Designing a minibinder for a nucleoside triphosphate pyrophosphohydrolase family protein

A tryptophan in a loop is the landmark of this site on an Actinomycetes protein of the nucleoside triphosphate pyrophosphohydrolase family. A 74-residue minibinder lies against it and the nearby surface, mainly through its second and third helices. All structures and outcomes here are a model's predictions, and real binding may differ.

Target sequence: MSADQHLLVAEFHRAFGHPVALMPTWRDQKTRELRIRLLLEEYDELRAAEAANDRIEIADALADIAYIAHGTMWVHGLPYWANKTFDGTLDDAVEKYRNARTLIEAHLALSVIQVQVRTHADTAGIPFAAVFTEVHASNMSKLGLDGKPIYRADGKILKGPNYFAPDIARILAEVDAA

Starting binder: MTEEEAYEAAKKLYSEIGYDPDNDDYSRKEIRESLVNIYKKFSKEKIPFTKKRARALLAYLEELVEYVEELKKR

The two are predicted to dock like this:
């Protein structure tokens, strides 16, 4: 299941021209700093959603963190690896990822992040796989009719004519009604 | 391609370089899943998954698992 999600994110990286290394690779500092910033932004969104007790935004942020973690693994040419035997909180793993100095340190921290976001979803009764699939479909819906990204003159990705936002509220309502 | 088909194709590639991913001595479920992921990606993107890349990935995964096992002893 999580392995399938890893392949979905590879599809996104290919479609949008994001880096995918072909072998395990410790990338340059600028690339690593971008991946860290992306993950910390979504981590901050999760903390805000938790403080507000906003279950829809919690689900969205959990999926986004996992999405970025999968993408970061592809940027480094790393396979998905989620070792359930490691102790660690999400907070600790995010800190370890931010401070990682080697590929192995980064990979291990990302693996704990992947386990912990799914654990958080399970605890909150969030159907993580369904939410993740919806977020992925929404991201892919940004493509133009020719299957390619559309860019503004300054390089910003535009939403194509078939774009739709992820309908997380529907997914949560379906689980609550079951 | 099913997960089983991808695993068998990956296993065939790795046997050509002398590695058996079914060896349970190391509790290598993570290696099996990793082989499937990489094989599926390369096949979908029509990128050759060469023996050189397979060796590099395997060497890295073995180092990673050893690192993790050393952490567990603490």
């Amino acid at each position: 299941m999580s392995a399938d999600q890893h392949l979905l994110v590879a599809e996104f990286h290919r479609a949008f021209g994001h880096p995918v290394a072909l072998m395990p690779t410790w990338r340059d500092q600028k690339t690593r700093e971008l991946r860290i910033r992306l993950l910390l932004e979504e981590y901050d969104e999760l903390r805000a959603a938790e403080a507000a007790n906003d279950r829809i935004e919690i689900a969205d942020a959990l999926a986004d963190i996992a999405y970025i973690a999968h993408g970061t693994m592809w940027v480094h040419g790393l396979p998905y690896w989620a070792n359930k035997t490691f102790d660690g909180t999400l907070d600790d793993a995010v800190e370890k990822y931010r401070n990682a100095r080697t590929l192995i340190e980064a990979h291990l921290a990302l693996s704990v992040i992947q386990v912990q976001v799914r654990t958080h979803a399970d605890t909150a009764g969030i159907p993580f796989a369904a939410v993740f699939t919806e977020v992925h479909a929404s991201n892919m819906s940004k493509l133009g009719l020719d299957g390619k990204p559309i860019y503004r003159a300054d390089g910003k990705i535009l939403k194509g004519p078939n774009y739709f936002a992820p309908d997380i509220a529907r997914i949560l309502a379906e689980v609550d009604a079951a | 391609m099913t997960e089983e088909e991808a695993y068998e194709a990956a296993k065939k590639l790795y046997s050509e370089i002398g590695y058996d991913p079914d060896n349970d001595d190391y509790s290598r479920k993570e290696i099996r899943e990793s082989l499937v992921n990489i094989y599926k990606k390369f096949s979908k993107e029509k990128i050759p998954f060469t023996k050189k890349r397979a060796r590099a990935l395997l060497a890295y995964l073995e180092e990673l698992v050893e690192y993790v096992e050393e952490l567990k002893k603490r």

The landmark is target Trp81, and target Trp74 lies in a helix nearby. Each variant carries substitutions in the binder and is compared with the incumbent, the best design so far.

What does S34A, in helix 2, do to the starting design?

Result: Computed binding holds steady. Alanine rests against target Pro79 as serine does, so this contact seems not to need a hydroxyl.

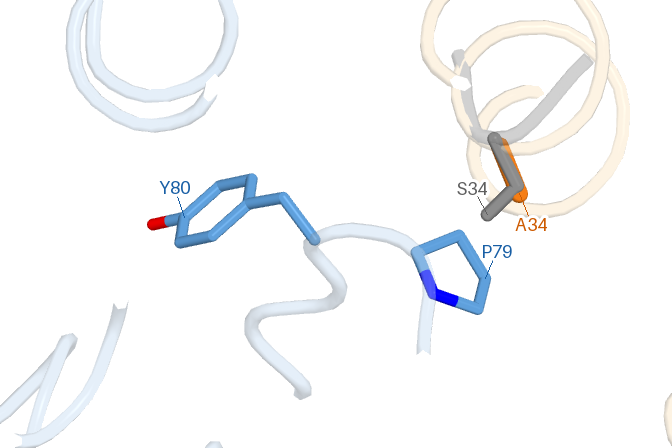
S34A beside target Pro79 and Tyr80, with the old side chain gray, the new one orange and target residues blue. Only one of the repeated predictions is pictured each time, with dashes for its possible hydrogen bonds; the discussion ignores those that don't recur across predictions.

What follows from K41F, also in helix 2?

Result: Computed binding goes up sharply. Lysine touches target Leu7 and Trp74, whereas phenylalanine keeps Trp74 and reaches Ala10, Arg14 and Val20. Binder Asn37 also gains a hydrogen bond to the backbone of target Ala3. An uncharged ring probably suits this largely nonpolar patch better than lysine does. K41F is carried forward.

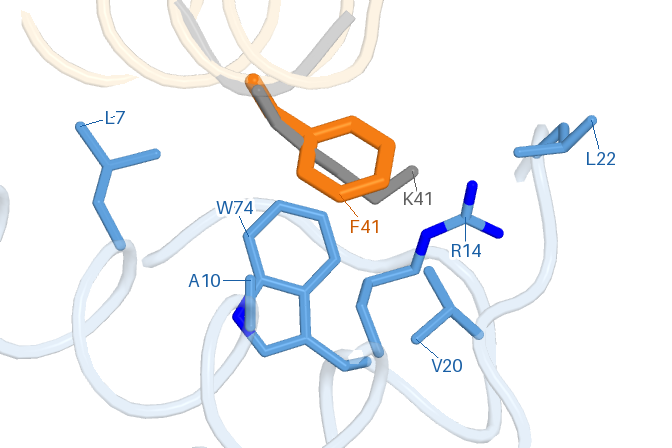
K41F among target Leu7, Ala10, Arg14, Val20 and Trp74.

How do K40P, F41A and E45D in helix 2 fare with R53L in helix 3?

Result: Computed binding goes down steeply. Ala41 retains only target Trp74, while Pro40 loses the salt bridge to target Asp4 and may distort the helix. Asp45 still pairs with target Arg14, and Leu53 trades target Leu22 for Met23. Losing the ring is a plausible cause, but no substitution is isolated.

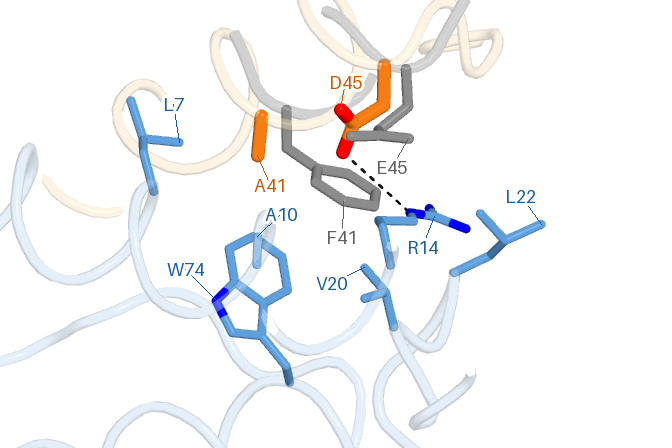
F41A and E45D near target Ala10, Arg14, Val20 and Trp74.

What about F41Y alone?

Result: A large drop in computed binding follows. Tyrosine touches the same target residues as phenylalanine, though binder Glu45 stops packing against target Arg14. The contacts hardly explain so large a loss; perhaps the hydroxyl is costly to bury here.

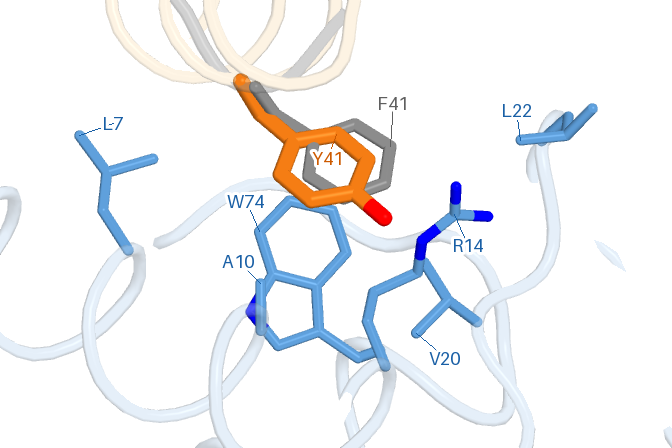
F41Y among target Ala10, Arg14, Val20 and Trp74.

What happens with I38V and K44R in helix 2, plus E63G and L71R in helix 3?

Result: Computed binding is about level. Val38 keeps target Pro79 but loses Trp74, and Gly63 only grazes target Ile104. Arg44 adds a hydrogen bond to the backbone of target Leu7 and packs against Glu11, while Arg71 preserves contact with target Phe86. Gains and losses may cancel, and the incumbent stays.

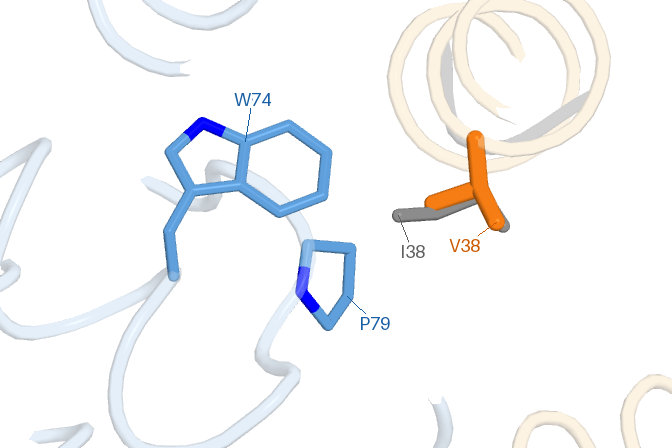
I38V beside target Trp74 and Pro79.

How does S34A behave with binder Phe41 in place?

Result: Computed binding again barely moves. In this incumbent, Ser34 hydrogen-bonds to the backbone of target Tyr80. Alanine gives up that bond but still touches Pro79, suggesting that the bond is dispensable.

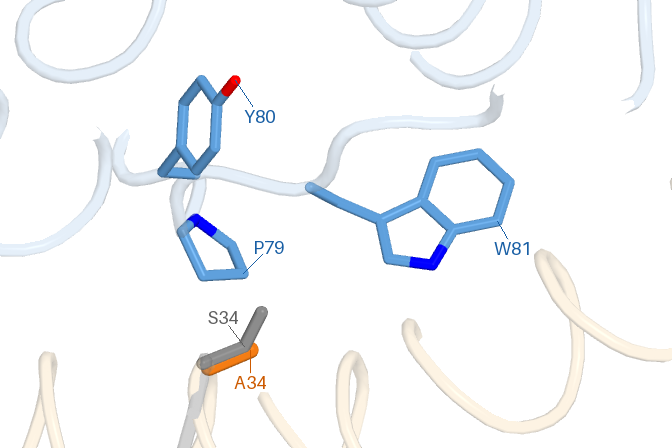
S34A beside target Pro79, Tyr80 and Trp81.

What comes of N37T and E45Y in helix 2, with Y67V and K72A in helix 3?

Result: There is no clear change in computed binding. Thr37 loses the hydrogen bond to target Ala3 and lies against His6 and Leu7. Tyr45 touches target Arg14 without a salt bridge, Val67 keeps target Ile104 but not Leu108, and Ala72 loses the bond to target Thr85. None of the lost contacts appears essential in this combination.

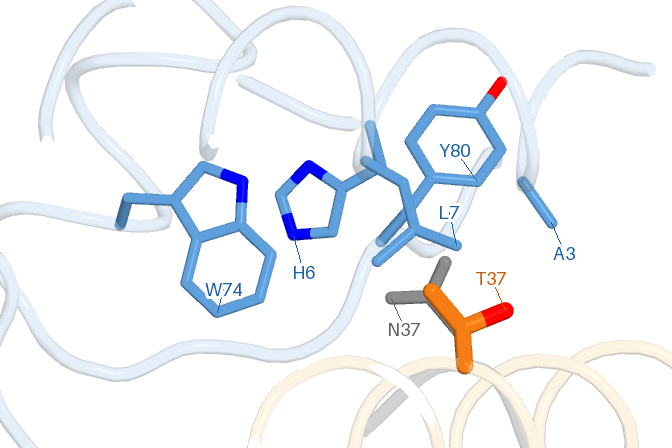
N37T near target Ala3, His6 and Leu7.

And N37T by itself?

Result: Computed binding stays much the same. Threonine keeps target Leu7 and lets go of Ala3, so the hydrogen bond that appeared with K41F is unlikely to explain that earlier gain.

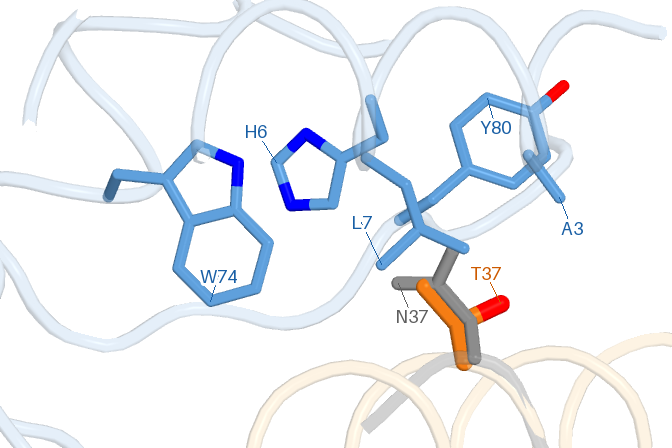
N37T on its own, near target Ala3 and Leu7.

What does S34M do?

Result: It leaves computed binding essentially unchanged. Methionine loses the bond to target Tyr80 but extends from Pro79 to Trp81. A longer, flexible side chain apparently fits, without a net benefit.

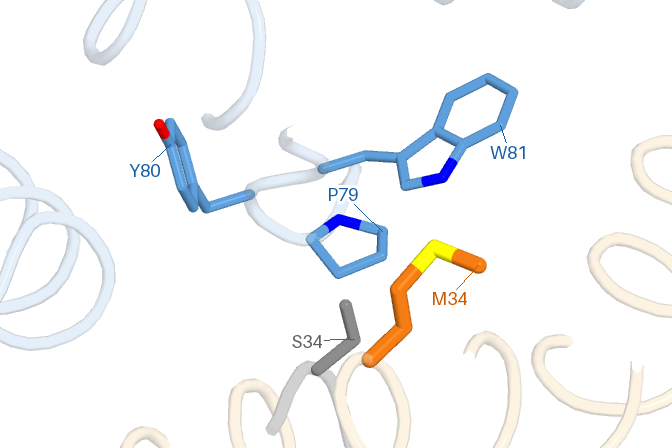
S34M beside target Pro79, Tyr80 and Trp81.

What is the effect of A9K in helix 1, I38Q and K40R in helix 2, and V68E in helix 3?

Result: Computed binding goes up. Position 9 has no lasting target contact before or after. Gln38 keeps target Trp74 and Pro79, and Arg40 keeps Leu7 and the salt bridge to Asp4. Where Val68 packs against target Trp81, glutamate only brushes it, along with Asn83, Thr85 and Leu108.

Elsewhere, binder Ile31 and Leu61 gain target Trp81 and binder Phe41 gains target Leu22, while binder Leu71 loses target Phe86. This shifted packing may explain the gain, though no single substitution can be credited. All four are carried forward.

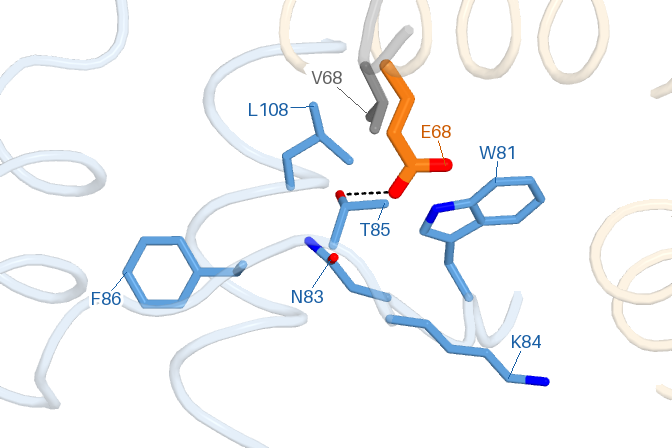
V68E near target Trp81, Asn83, Thr85 and Leu108.

How does the loop substitution R28K fare with E33L, F41M and K44Q in helix 2?

Result: Computed binding matches the incumbent's fairly closely. Position 28 still has no steady contact, and Leu33 leaves target Tyr80. Met41 keeps target Ala10 and Trp74, exchanging Val20 and Leu22 for Leu7, whose backbone now hydrogen-bonds to binder Gln44. Methionine may be a workable nonpolar stand-in for the ring, although its companions could be compensating. The incumbent is retained.

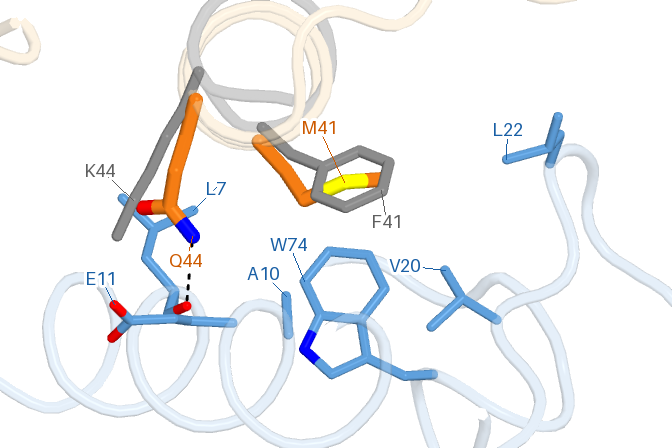
F41M and K44Q near target Leu7, Ala10, Glu11 and Trp74.

What about K29M, in helix 2?

Result: Little happens to computed binding. Methionine removes a positive charge close to target Lys84 but makes no lasting contact itself. The repulsion is probably weak.

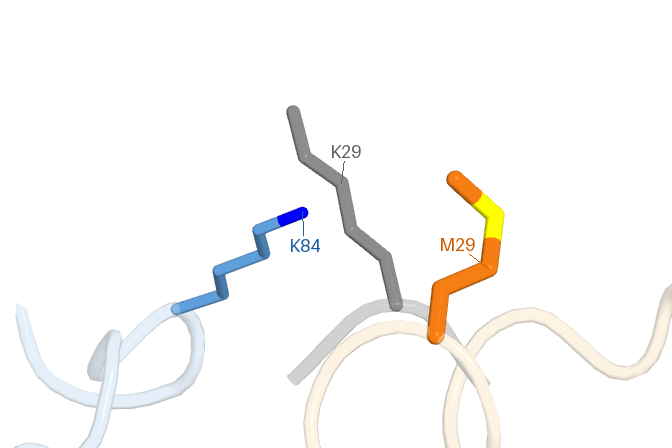
K29M near target Lys84.

What follows from I47W, in the loop between helices 2 and 3?

Result: Computed binding goes down. Tryptophan keeps isoleucine's contacts with target Arg14 and Leu22 and adds Ala10, Val20 and Trp74. Binder Phe41, however, loses target Ala10 and Val20 and moves toward His6 and Leu7. The two rings seem to compete for one patch.

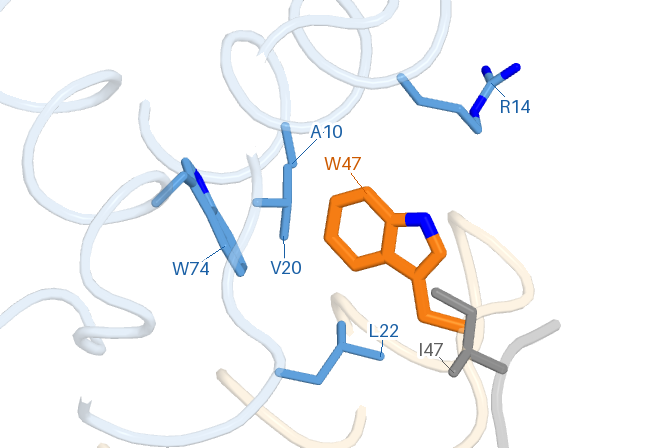
I47W among target Ala10, Arg14, Val20, Leu22 and Trp74.

What do K29A and E45D in helix 2 do alongside R53E and Y67Q in helix 3?

Result: Down goes computed binding, by a wide margin. Ala29 removes the charge near target Lys84, Asp45 keeps its salt bridge to target Arg14 but loses the packing, and Gln67 loses target Leu108. Glu53 still touches target Leu22 and Met23 despite its reversed charge.

Binder Glu30 gains a salt bridge to target Lys84, but binder Ile31, Ser34 and Arg40 lose links to target Trp81, Tyr80 and Asp4, respectively. Helix 2 may have shifted, and the cause cannot be assigned to one substitution.

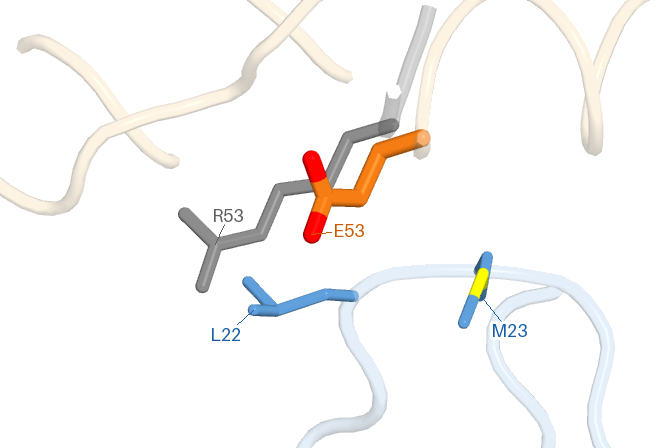
R53E beside target Leu22 and Met23.

What happens with S34W?

Result: Computed binding goes down heavily. Like methionine, tryptophan touches target Pro79 and Trp81 and gives up the Tyr80 bond. Here, though, binder Gln38 loses target Trp74 and Pro79, and binder Ile31 loses target Trp81, even as binder Glu30 pairs with target Lys84. Since alanine and methionine are tolerated in the earlier incumbent, the rigid bulk probably pushes neighboring residues off the target.

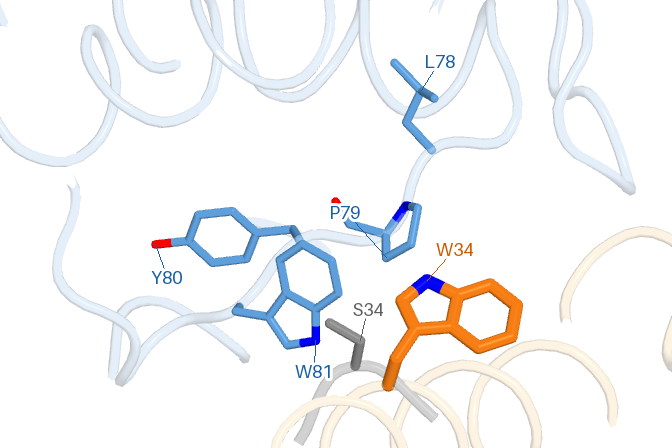
S34W beside target Leu78, Pro79, Tyr80 and Trp81.

The best design overall carries A9K, I38Q, K40R, K41F and V68E. Its computed binding is far above the starting design's, and its interface is predicted with confidence.

Final binder: MTEEEAYEKAKKLYSEIGYDPDNDDYSRKEIRESLVNQYRFFSKEKIPFTKKRARALLAYLEELVEYEEELKKR

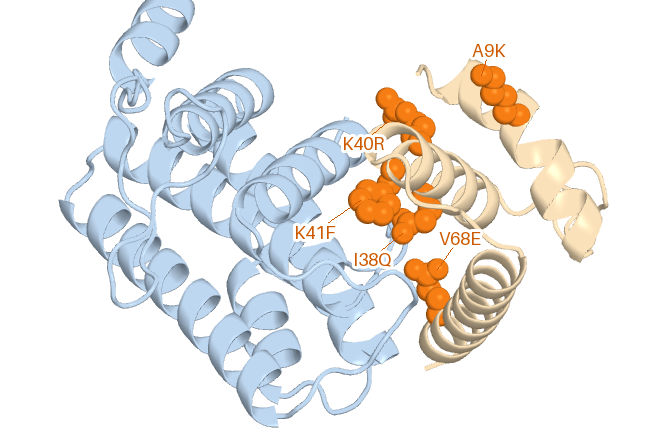
The final complex, with the target pale blue, the binder pale orange and side chains that differ from the start as orange spheres.

The predictions favor a sizeable nonpolar side chain at binder position 41, facing target Ala10, Val20, Leu22 and Trp74. Phenylalanine has the clearest support, and methionine is tolerated in combination. They also favor a small or flexible residue at 34 against target Pro79, and isoleucine over tryptophan at 47.

In the best model, binder Ile31, Leu61, Leu64 and Val65 pack around target Trp81, and binder Tyr60 spans target Pro24, Leu78, Leu103 and Ile104 while hydrogen-bonding to His107. These positions are never varied, so their preferences are untested. Binder Arg40 and Glu45 complement target Asp4 and Arg14, though neither salt bridge is shown to be necessary.

The predictions argue against lysine or tyrosine at 41 and tryptophan at 34 or 47. Proline at 40, alanine at 41, aspartate at 45 and replacements of Arg53 deserve caution, but appear only in combinations. At this site, touching more of the target can lower computed binding when it displaces a well-seated neighbor.